# Tuning a minibinder against a ChsH2 OB-fold domain protein

The surface this binder covers is an exposed β-strand, with a short helix and loop on one side and the target's N-terminal segment nearby. The target is a ChsH2 C-terminal OB-fold domain-containing protein from unclassified candidate division Zixibacteria, and the binder is an 83-residue miniprotein. All structures and binding effects here are model predictions, so experiments might show something different.

Target sequence: MSKVKLPDSKAGKLAWKGDIPITSRYTAGVAGQKFFQALKEEEKILGTVCNKCEVTYVPMKLFCERCFAQLDETVDVGDTGRLVSFSVVYIDLDSKKVNPPQIVGLIELGNSQARMVHRLGEVKSSDLRVGMKVKAVWEMPLGREGKITDIQYFKPV

Starting binder: GKEEYILIYFPETKEIYIYKLKKNGEASLEAVIPVADILSVSGDAEEEEIILNTREGQYRFPFSAELFKEITEYLDNYFANHQ

The two are predicted to dock like this:
């Protein structure tokens, strides 16, 4: 048995639902259309840049959350990143058993502080490490539908 | 973390026991978690923690690659055999 320390506090984190609907709901509209079109047609993950606050938003946002300036500059944040957090899910939010377990990660893309949530693949649960470098595995161009699943998953590199 | 804890897996009863280590070297039982109540196991780089998400709440431990491997190997096997 391994010896461990427990922190004093708990922090709730939202579990994944069966698909990734949050991104499509929060990015709908003009910015959302451009984001998903770039996934489908250009194999690119786009963000918007606030040069005043020196932040990048992924998915794209129309306004900076800090200074409220309208954001016109887009950037390709790349399809590689580091794994900031991850979860191995055995029972989903609908109380359904998940077999094999689903692995979900929070990926910090490129050199930005922008973070995206997506499924992980080509990795065993037991091999997961915080800070792992990961890369998107894209759907074939003819199979892309302009959805977050145009990225099939991120995998270790 | 200021306090130290020990996790013991009991495969026969399918429970995880969590003991708190006291300053005098004694261990006290803090929690018993039925494995079936575990929903997910997470790792977090910023807090450097392993998080057991259960029906009763979250249990957090300092991150250890060895502990994470042991927990996920056990849980992956448990859930594969208890559908």
């Amino acid at each position: 048995m391994s010896k461990v320390k427990l922190p004093d506090s708990k922090a709730g984190k939202l579990a994944w639902k069966g698909d990734i609907p949050i991104t499509s709901r929060y990015t709908a509209g003009v910015a959302g259309q451009k984001f998903f079109q770039a996934l489908k047609e250009e194999e690119k993950i786009l963000g918007t840049v606030c040069n005043k606050c020196e932040v990048t938003y992924v998915p794209m946002k129309l306004f900076c959350e800090r200074c409220f300036a309208q954001l016109d500059e887009t950037v390709d944040v790349g399809d590689t990143g580091r794994l900031v957090s991850f979860s191995v899910v055995y029972i989903d939010l609908d109380s359904k058993k998940v077999n094999p377990p689903q692995i979900v990660g929070l990926i910090e893309l490129g050199n930005s502080q922008a973070r995206m949530v997506h499924r992980l693949g080509e990795v065993k649960s037991s091999d997961l490490r915080v800070g792992m470098k990961v890369k998107a595995v894209w759907e074939m161009p003819l199979g892309r539908e302009g959805k977050i699943t145009d990225i099939q998953y991120f995998k270790p590199v | 973390g200021k306090e130290e804890y020990i996790l013991i897996y009991f495969p026969e009863t399918k429970e995880i026991y969590i003991y708190k280590l006291k300053k005098n070297g004694e261990a006290s039982l803090e929690a018993v978690i039925p494995v079936a109540d575990i929903l997910s196991v997470s790792g977090d780089a910023e807090e450097e923690e392993i998080i057991l998400n259960t029906r009763e709440g979250q249990y957090r431990f300092p991150f250890s690659a060895e502990l994470f491997k042991e927990i996920t190997e056990y849980l992956d096997n448990y859930f594969a055999n208890h559908q």

Binder strand 4 and the following loop, from L39 to A45, pair with the target's backbone between V84 and I91. Binder helix 1 lies across target F86, Y90 and the stretch from S125 to R129. Each round mutates the parent sequence, meaning the best design so far, and is judged against it.

## The paired strand and its surroundings

Round 1 combines E49Y, F61Y and F79Y. Binder E49 has no steady contact, F61 rests on target V4 and L6, and F79 lies against target Y90 and I91. With these tyrosines in place, predicted binding is weaker than for the parent sequence. The binder docks differently, and none of the three holds a contact. Added hydroxyls may suit the hydrophobic contacts poorly, though no single mutation can be blamed.

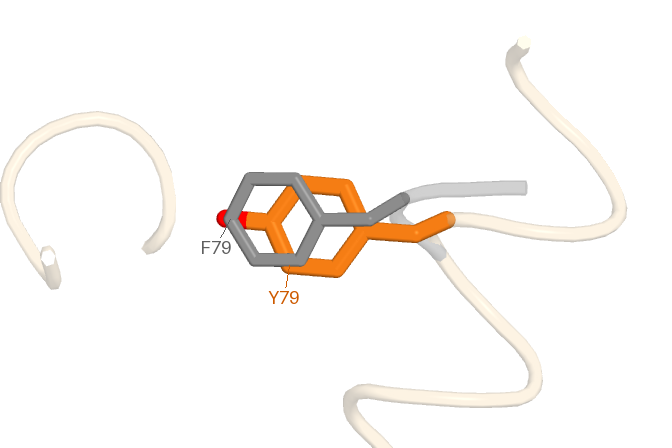
F79Y, with the parent laid onto the new pose and no target residue near enough to draw; close-ups show old side chains in gray, new ones in orange and target residues in blue. Throughout, dashed lines are the polar contacts of just the one model drawn; the text counts only contacts that most of the models share.

Round 2 makes A45T, R55E and K69L. Binder A45 shares a backbone hydrogen bond with target V84 and nestles against V84 and V130. Binder R55 grazes target I91 and S95, and K69 leans on target S126. Together, the mutations make the modelled binder bind far worse. T45 keeps alanine's contacts and adds hydrogen bonds to the backbone of target L83 and V84, while L69 still meets S126. E55 has no lasting contact, and binder E73 loses target S126. Crowding at 45 or the charge changes may outweigh the extra bonds.

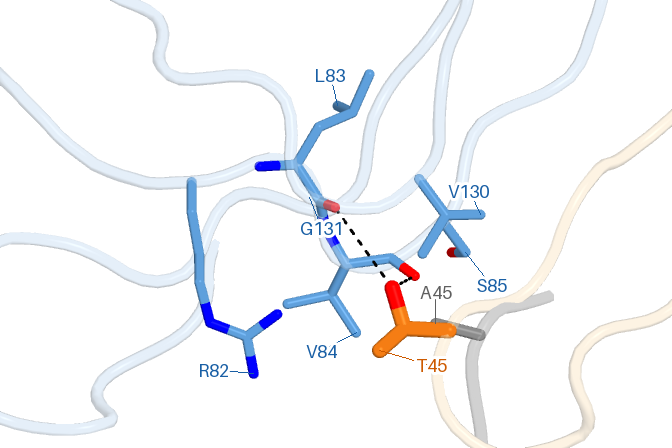
A45T among target R82, L83, V84, S85, V130 and G131.

Round 3 brings V41A, G43F and Q58K. Binder V41 and G43 pair with the backbone of target V88 and F86, respectively, and Q58 brushes target A11 and G12. There is reason to expect weaker binding from this set. The pose changes, leaving all three positions without steady contacts. Alanine favors strands less than valine does, and a ring in place of glycine may obstruct pairing.

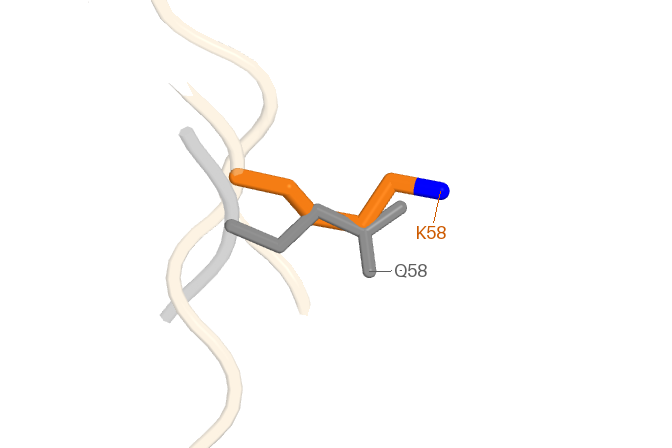
Q58K, with the parent overlaid on the new pose and no target residue within drawing range.

Round 4 takes Q58K alone, replacing the glutamine that skims target A11 and G12. The prediction suggests little or no change in affinity. The pose shifts and K58 finds no steady partner. That light contact seems dispensable, which points to one or both strand mutations as the trouble in round 3.

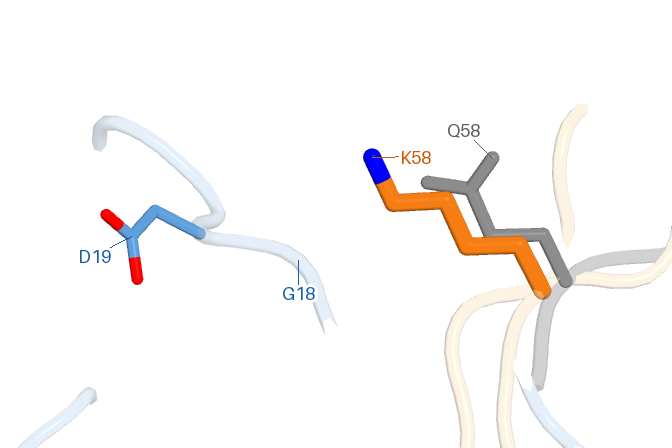
Q58K near target G18 and D19, with the parent overlaid on the new pose.

Round 5 makes E70F, at a helix 1 position with no steady target contact. Where this mutation is made, predicted affinity slips. F70 gains no contact, and the binder sits differently. The contacts do not explain the loss.

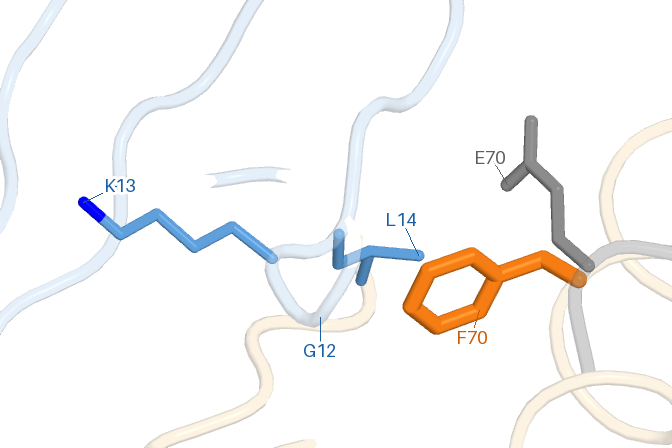
E70F near target G12, K13 and L14, with the parent superimposed on the new pose.

Round 6 tries P62D in binder strand 6, where the proline has no lasting hold on the target. With aspartate in place, computed binding is far weaker. D62 also lacks a partner, and the pose changes. Proline restricts the backbone, so it may help position its contacting neighbors, binder F61 and F63.

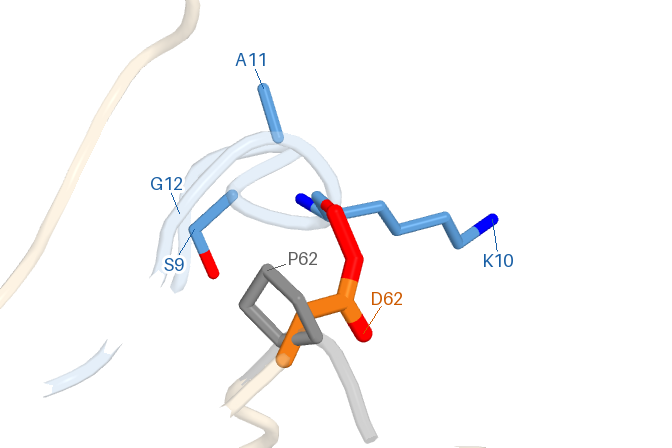
P62D beside target S9, K10, A11 and G12, with the parent laid onto the new pose.

Round 7 makes S40M in strand 4, where the serine sits against target V89. In the model, the binder binds about as well as before. M40 still meets V89, the pose shifts, and binder Q83 picks up target N99. The site appears to accept a longer side chain without rewarding it, and serine stays.

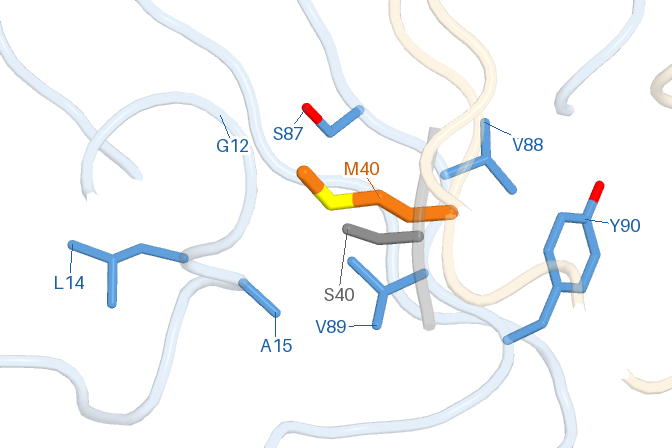
S40M with target S87 through Y90, plus G12, L14 and A15.

## The helix over target Y90

Round 8 makes F79L, changing the binder ring that covers target Y90 and I91. There is reason to expect much weaker binding. L79 holds no contact in the resulting, different pose. Leucine is hydrophobic too, and tyrosine also loses these contacts in round 1, so the site may need a ring that is both flat and nonpolar.

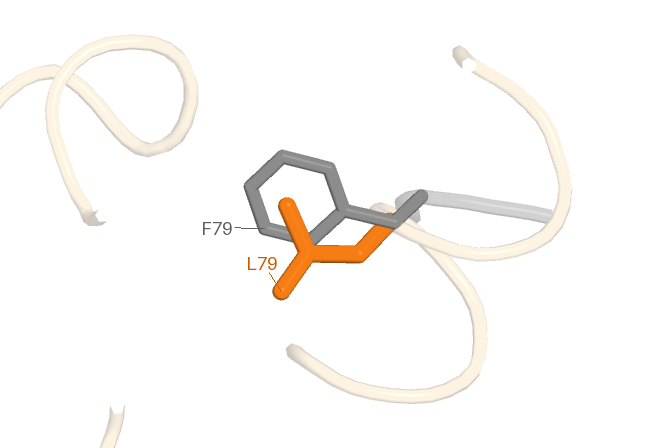
F79L, with the parent superimposed on the new pose and no target residue close enough to show.

Round 9 makes D76A, removing a carboxylate that hydrogen-bonds to target Y90 and S125. The prediction flags a possible large loss of affinity. A76 has no steady contact, and the binder docks another way. Aspartate can accept hydrogen bonds from both hydroxyls, probably tying the helix to two separate stretches of the target, which a methyl group cannot do.

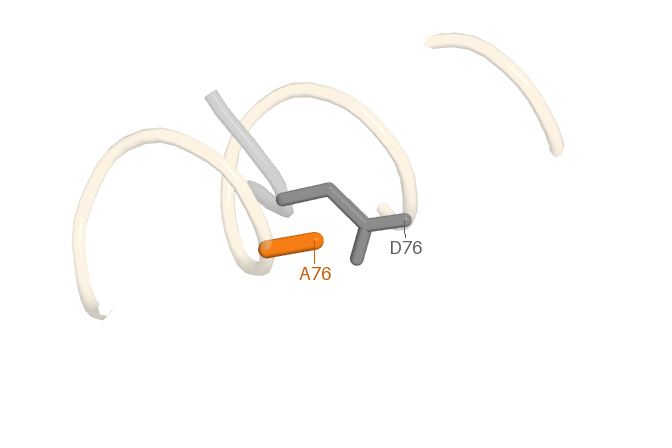
D76A, with the parent overlaid on the new pose and no target residue in range.

## Along the strand and beside target V130

Round 10 makes A45G, still on the starting design. The alanine bonds to the backbone of target V84 and touches V84 and V130. Where glycine replaces it, predicted affinity climbs, and A45G enters the parent sequence. G45 keeps the backbone bond but gives up the packing, while binder Y59 gains a contact with target L6. A smaller, more flexible residue may let the loop settle more comfortably, which would also fit the result with threonine in round 2.

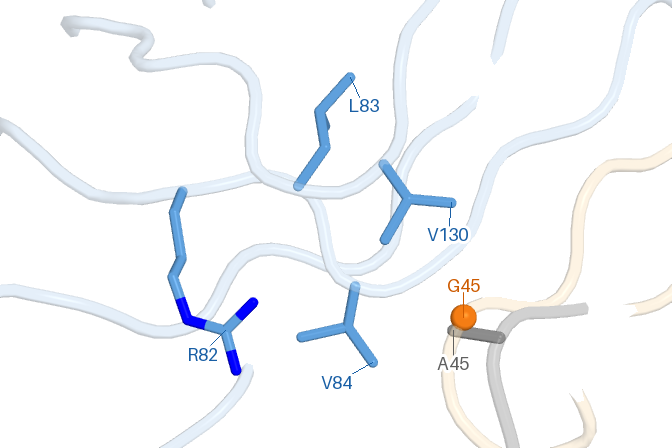
A45G next to target R82, L83, V84 and V130.

Round 11 combines S42Y, F68Y and D76Y. Binder S42 touches and hydrogen-bonds to target S87, F68 presses on target F86 and L128, and D76 bridges target Y90 and S125. With these mutations in place, predicted binding is far weaker. All three positions lose their contacts, the pose shifts, and binder K69 and T72 come away from target S126 and S125. Given round 9, losing the aspartate could be enough, so the other two tyrosines cannot be judged separately.

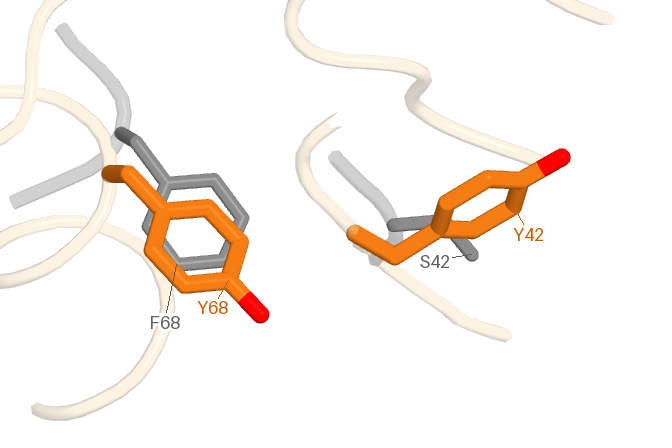
S42Y and F68Y, with the parent laid onto the new pose and no target residue near enough to draw.

Round 12 makes E3V, I38F and L39V. Binder E3 has no steady contact, and I38 only grazes target Y90 and I91. Binder L39 pairs with the backbone of those two residues and rests on I91. The modelled binder binds much as before, and the mutations are not kept. V3 remains unengaged, F38 still grazes, and V39 reproduces leucine's contacts. Backbone pairing probably tolerates this swap because valine suits a strand and stays hydrophobic.

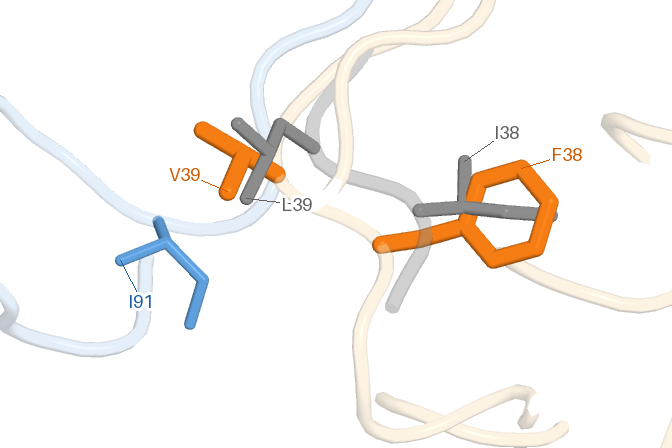
L39V and I38F beside target I91.

Round 13 makes F63M in the loop before helix 1, where the binder's ring meets target F86. There is reason to expect far weaker binding. The pose changes and M63 has no stable partner. A flexible chain may be unable to fill this space as a rigid ring does.

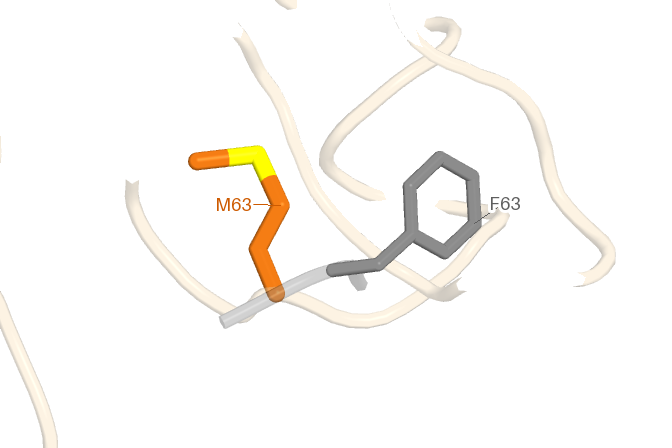
F63M, with the parent overlaid on the new pose and no target residue close enough to appear.

Round 14 tries F63Y, changing that same ring against target F86. The prediction flags a possible affinity gain, and F63Y joins A45G in the parent sequence. Y63 now lies against target V130 and hydrogen-bonds to its backbone. Tyrosine keeps the ring that methionine lacks, and its hydroxyl finds a partner, which likely offsets the cost of bringing a polar group into the interface.

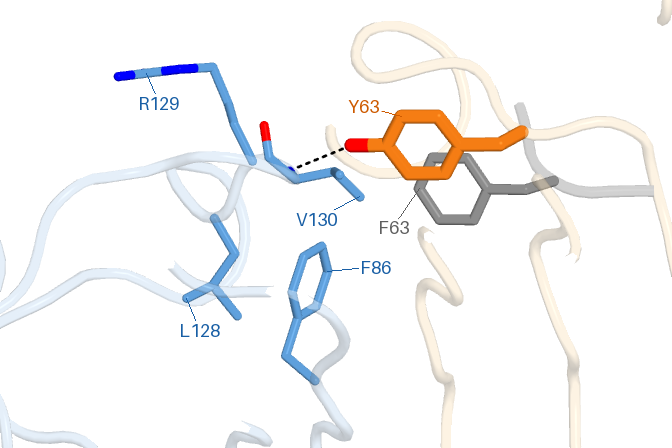
F63Y with target F86, L128, R129 and V130.

## Polar contacts and packing across strand and helix

Round 15 combines E30M, E46S and D76M. Binder E30 has no steady contact. Binder E46 touches target V84 and forms a salt bridge with target R115, while D76 bonds to target Y90 and S125. Where these mutations are made, predicted affinity falls steeply. The model cannot place the binder reliably, so no new contacts can be read. Removing two acidic anchors is a plausible cause, though only D76 has been tested alone.

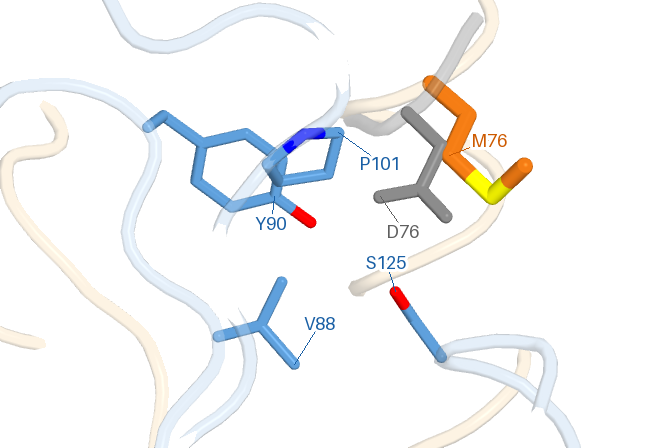
D76M, with the variant laid onto the parent's pose near target V88, Y90, P101 and S125.

Round 16 makes I6F in binder strand 1, where isoleucine has no regular contact with the target. With phenylalanine in place, computed binding is about the same, and the parent sequence is unchanged. The pose shifts, but F6 does not engage the target either, which fits a neutral result.

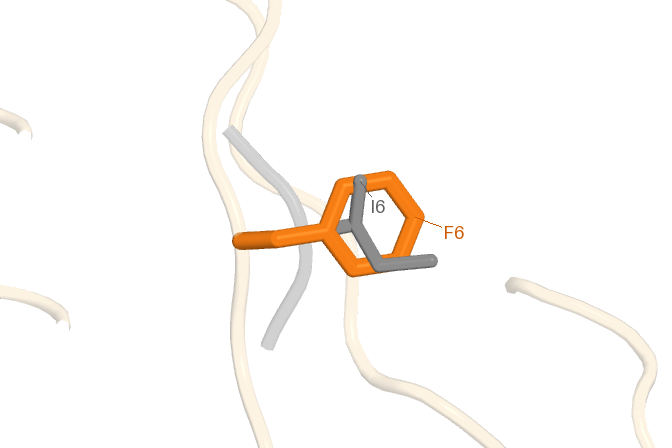
I6F, with the parent superimposed on the new pose and no target residue in range.

Round 17 combines I6F with S42T and F61L. Binder S42 touches and hydrogen-bonds to target S87. I6 has no steady contact, and in this parent neither does F61. The set makes the modelled binder bind better, and all three mutations are carried forward. In a shifted pose, T42 keeps the bond to S87, while F6 and L61 remain unengaged. Threonine retains a hydroxyl and favors strands, and the other two may adjust the binder's own packing. I6F is neutral alone, but the gain cannot be assigned to any one mutation.

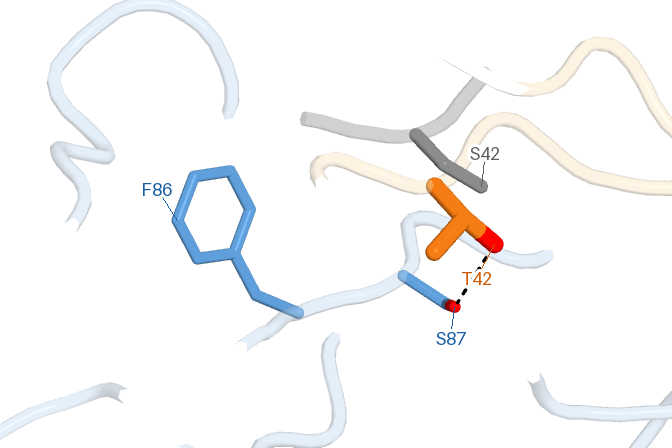
S42T beside target F86 and S87.

Round 18 makes F68L, T72N and L75I along helix 1. Binder F68 covers target F86 and L128, T72 meets target S125, and L75 meets target Y90. There is reason to expect much weaker binding. The binder adopts another pose in which none of the three keeps a contact. This helix face probably depends on side-chain shape, although the individual effects are not separated.

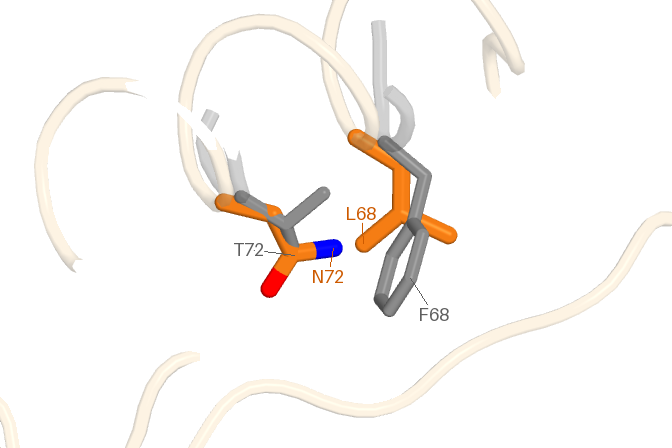
F68L and T72N, with the parent laid onto the new pose and no target residue near enough to show.

## The whole interface

The best design comes from round 17 and carries I6F, S42T, A45G, F61L and F63Y. It is predicted to bind far better than the starting design, with a confidently modelled interface.

Final binder: GKEEYFLIYFPETKEIYIYKLKKNGEASLEAVIPVADILSVTGDGEEEEIILNTREGQYRLPYSAELFKEITEYLDNYFANHQ

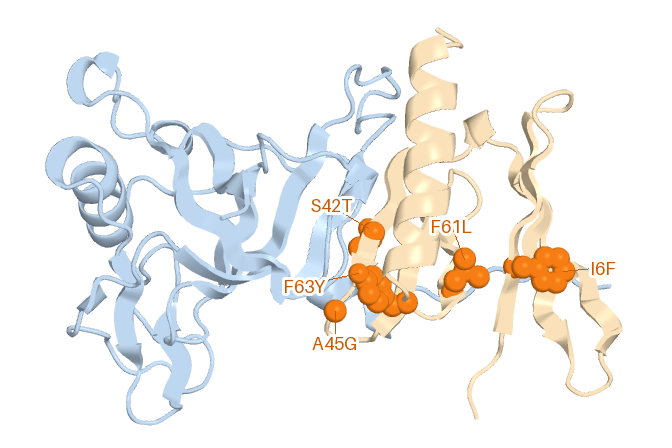
The final complex, with the target in pale blue, the binder in pale orange and side chains that differ from the start as orange spheres.

The predictions favor a binder that pairs with the target's exposed strand through the backbone at positions 39, 41, 43 and 45. Leucine or valine serves at 39, and serine or methionine at 40. Position 42 suits a small hydroxyl residue facing target S87, and glycine is preferred at 45. V41, G43 and the E46 salt bridge to target R115 look worth keeping, though that evidence comes from combined mutations.

Beside the strand, the predictions favor an aromatic ring at binder 63, ideally tyrosine. In the final model it still rests on target V130, although the hydrogen bond from round 14 is no longer evident. On the helix, the clearest needs are D76, bonding to target Y90 and S125, and F79, covering target Y90 and I91. Binder F68, T72 and L75 are supported as a group.

The changes to avoid, by these predictions, are removing the carboxylate at 76, trading the rings at 63 or 79 for nonaromatic chains, and probably adding bulk at 43 or 45. Binder P62 and E70 are also best retained, since the replacements tried weaken predicted binding even though neither residue steadily touches the target.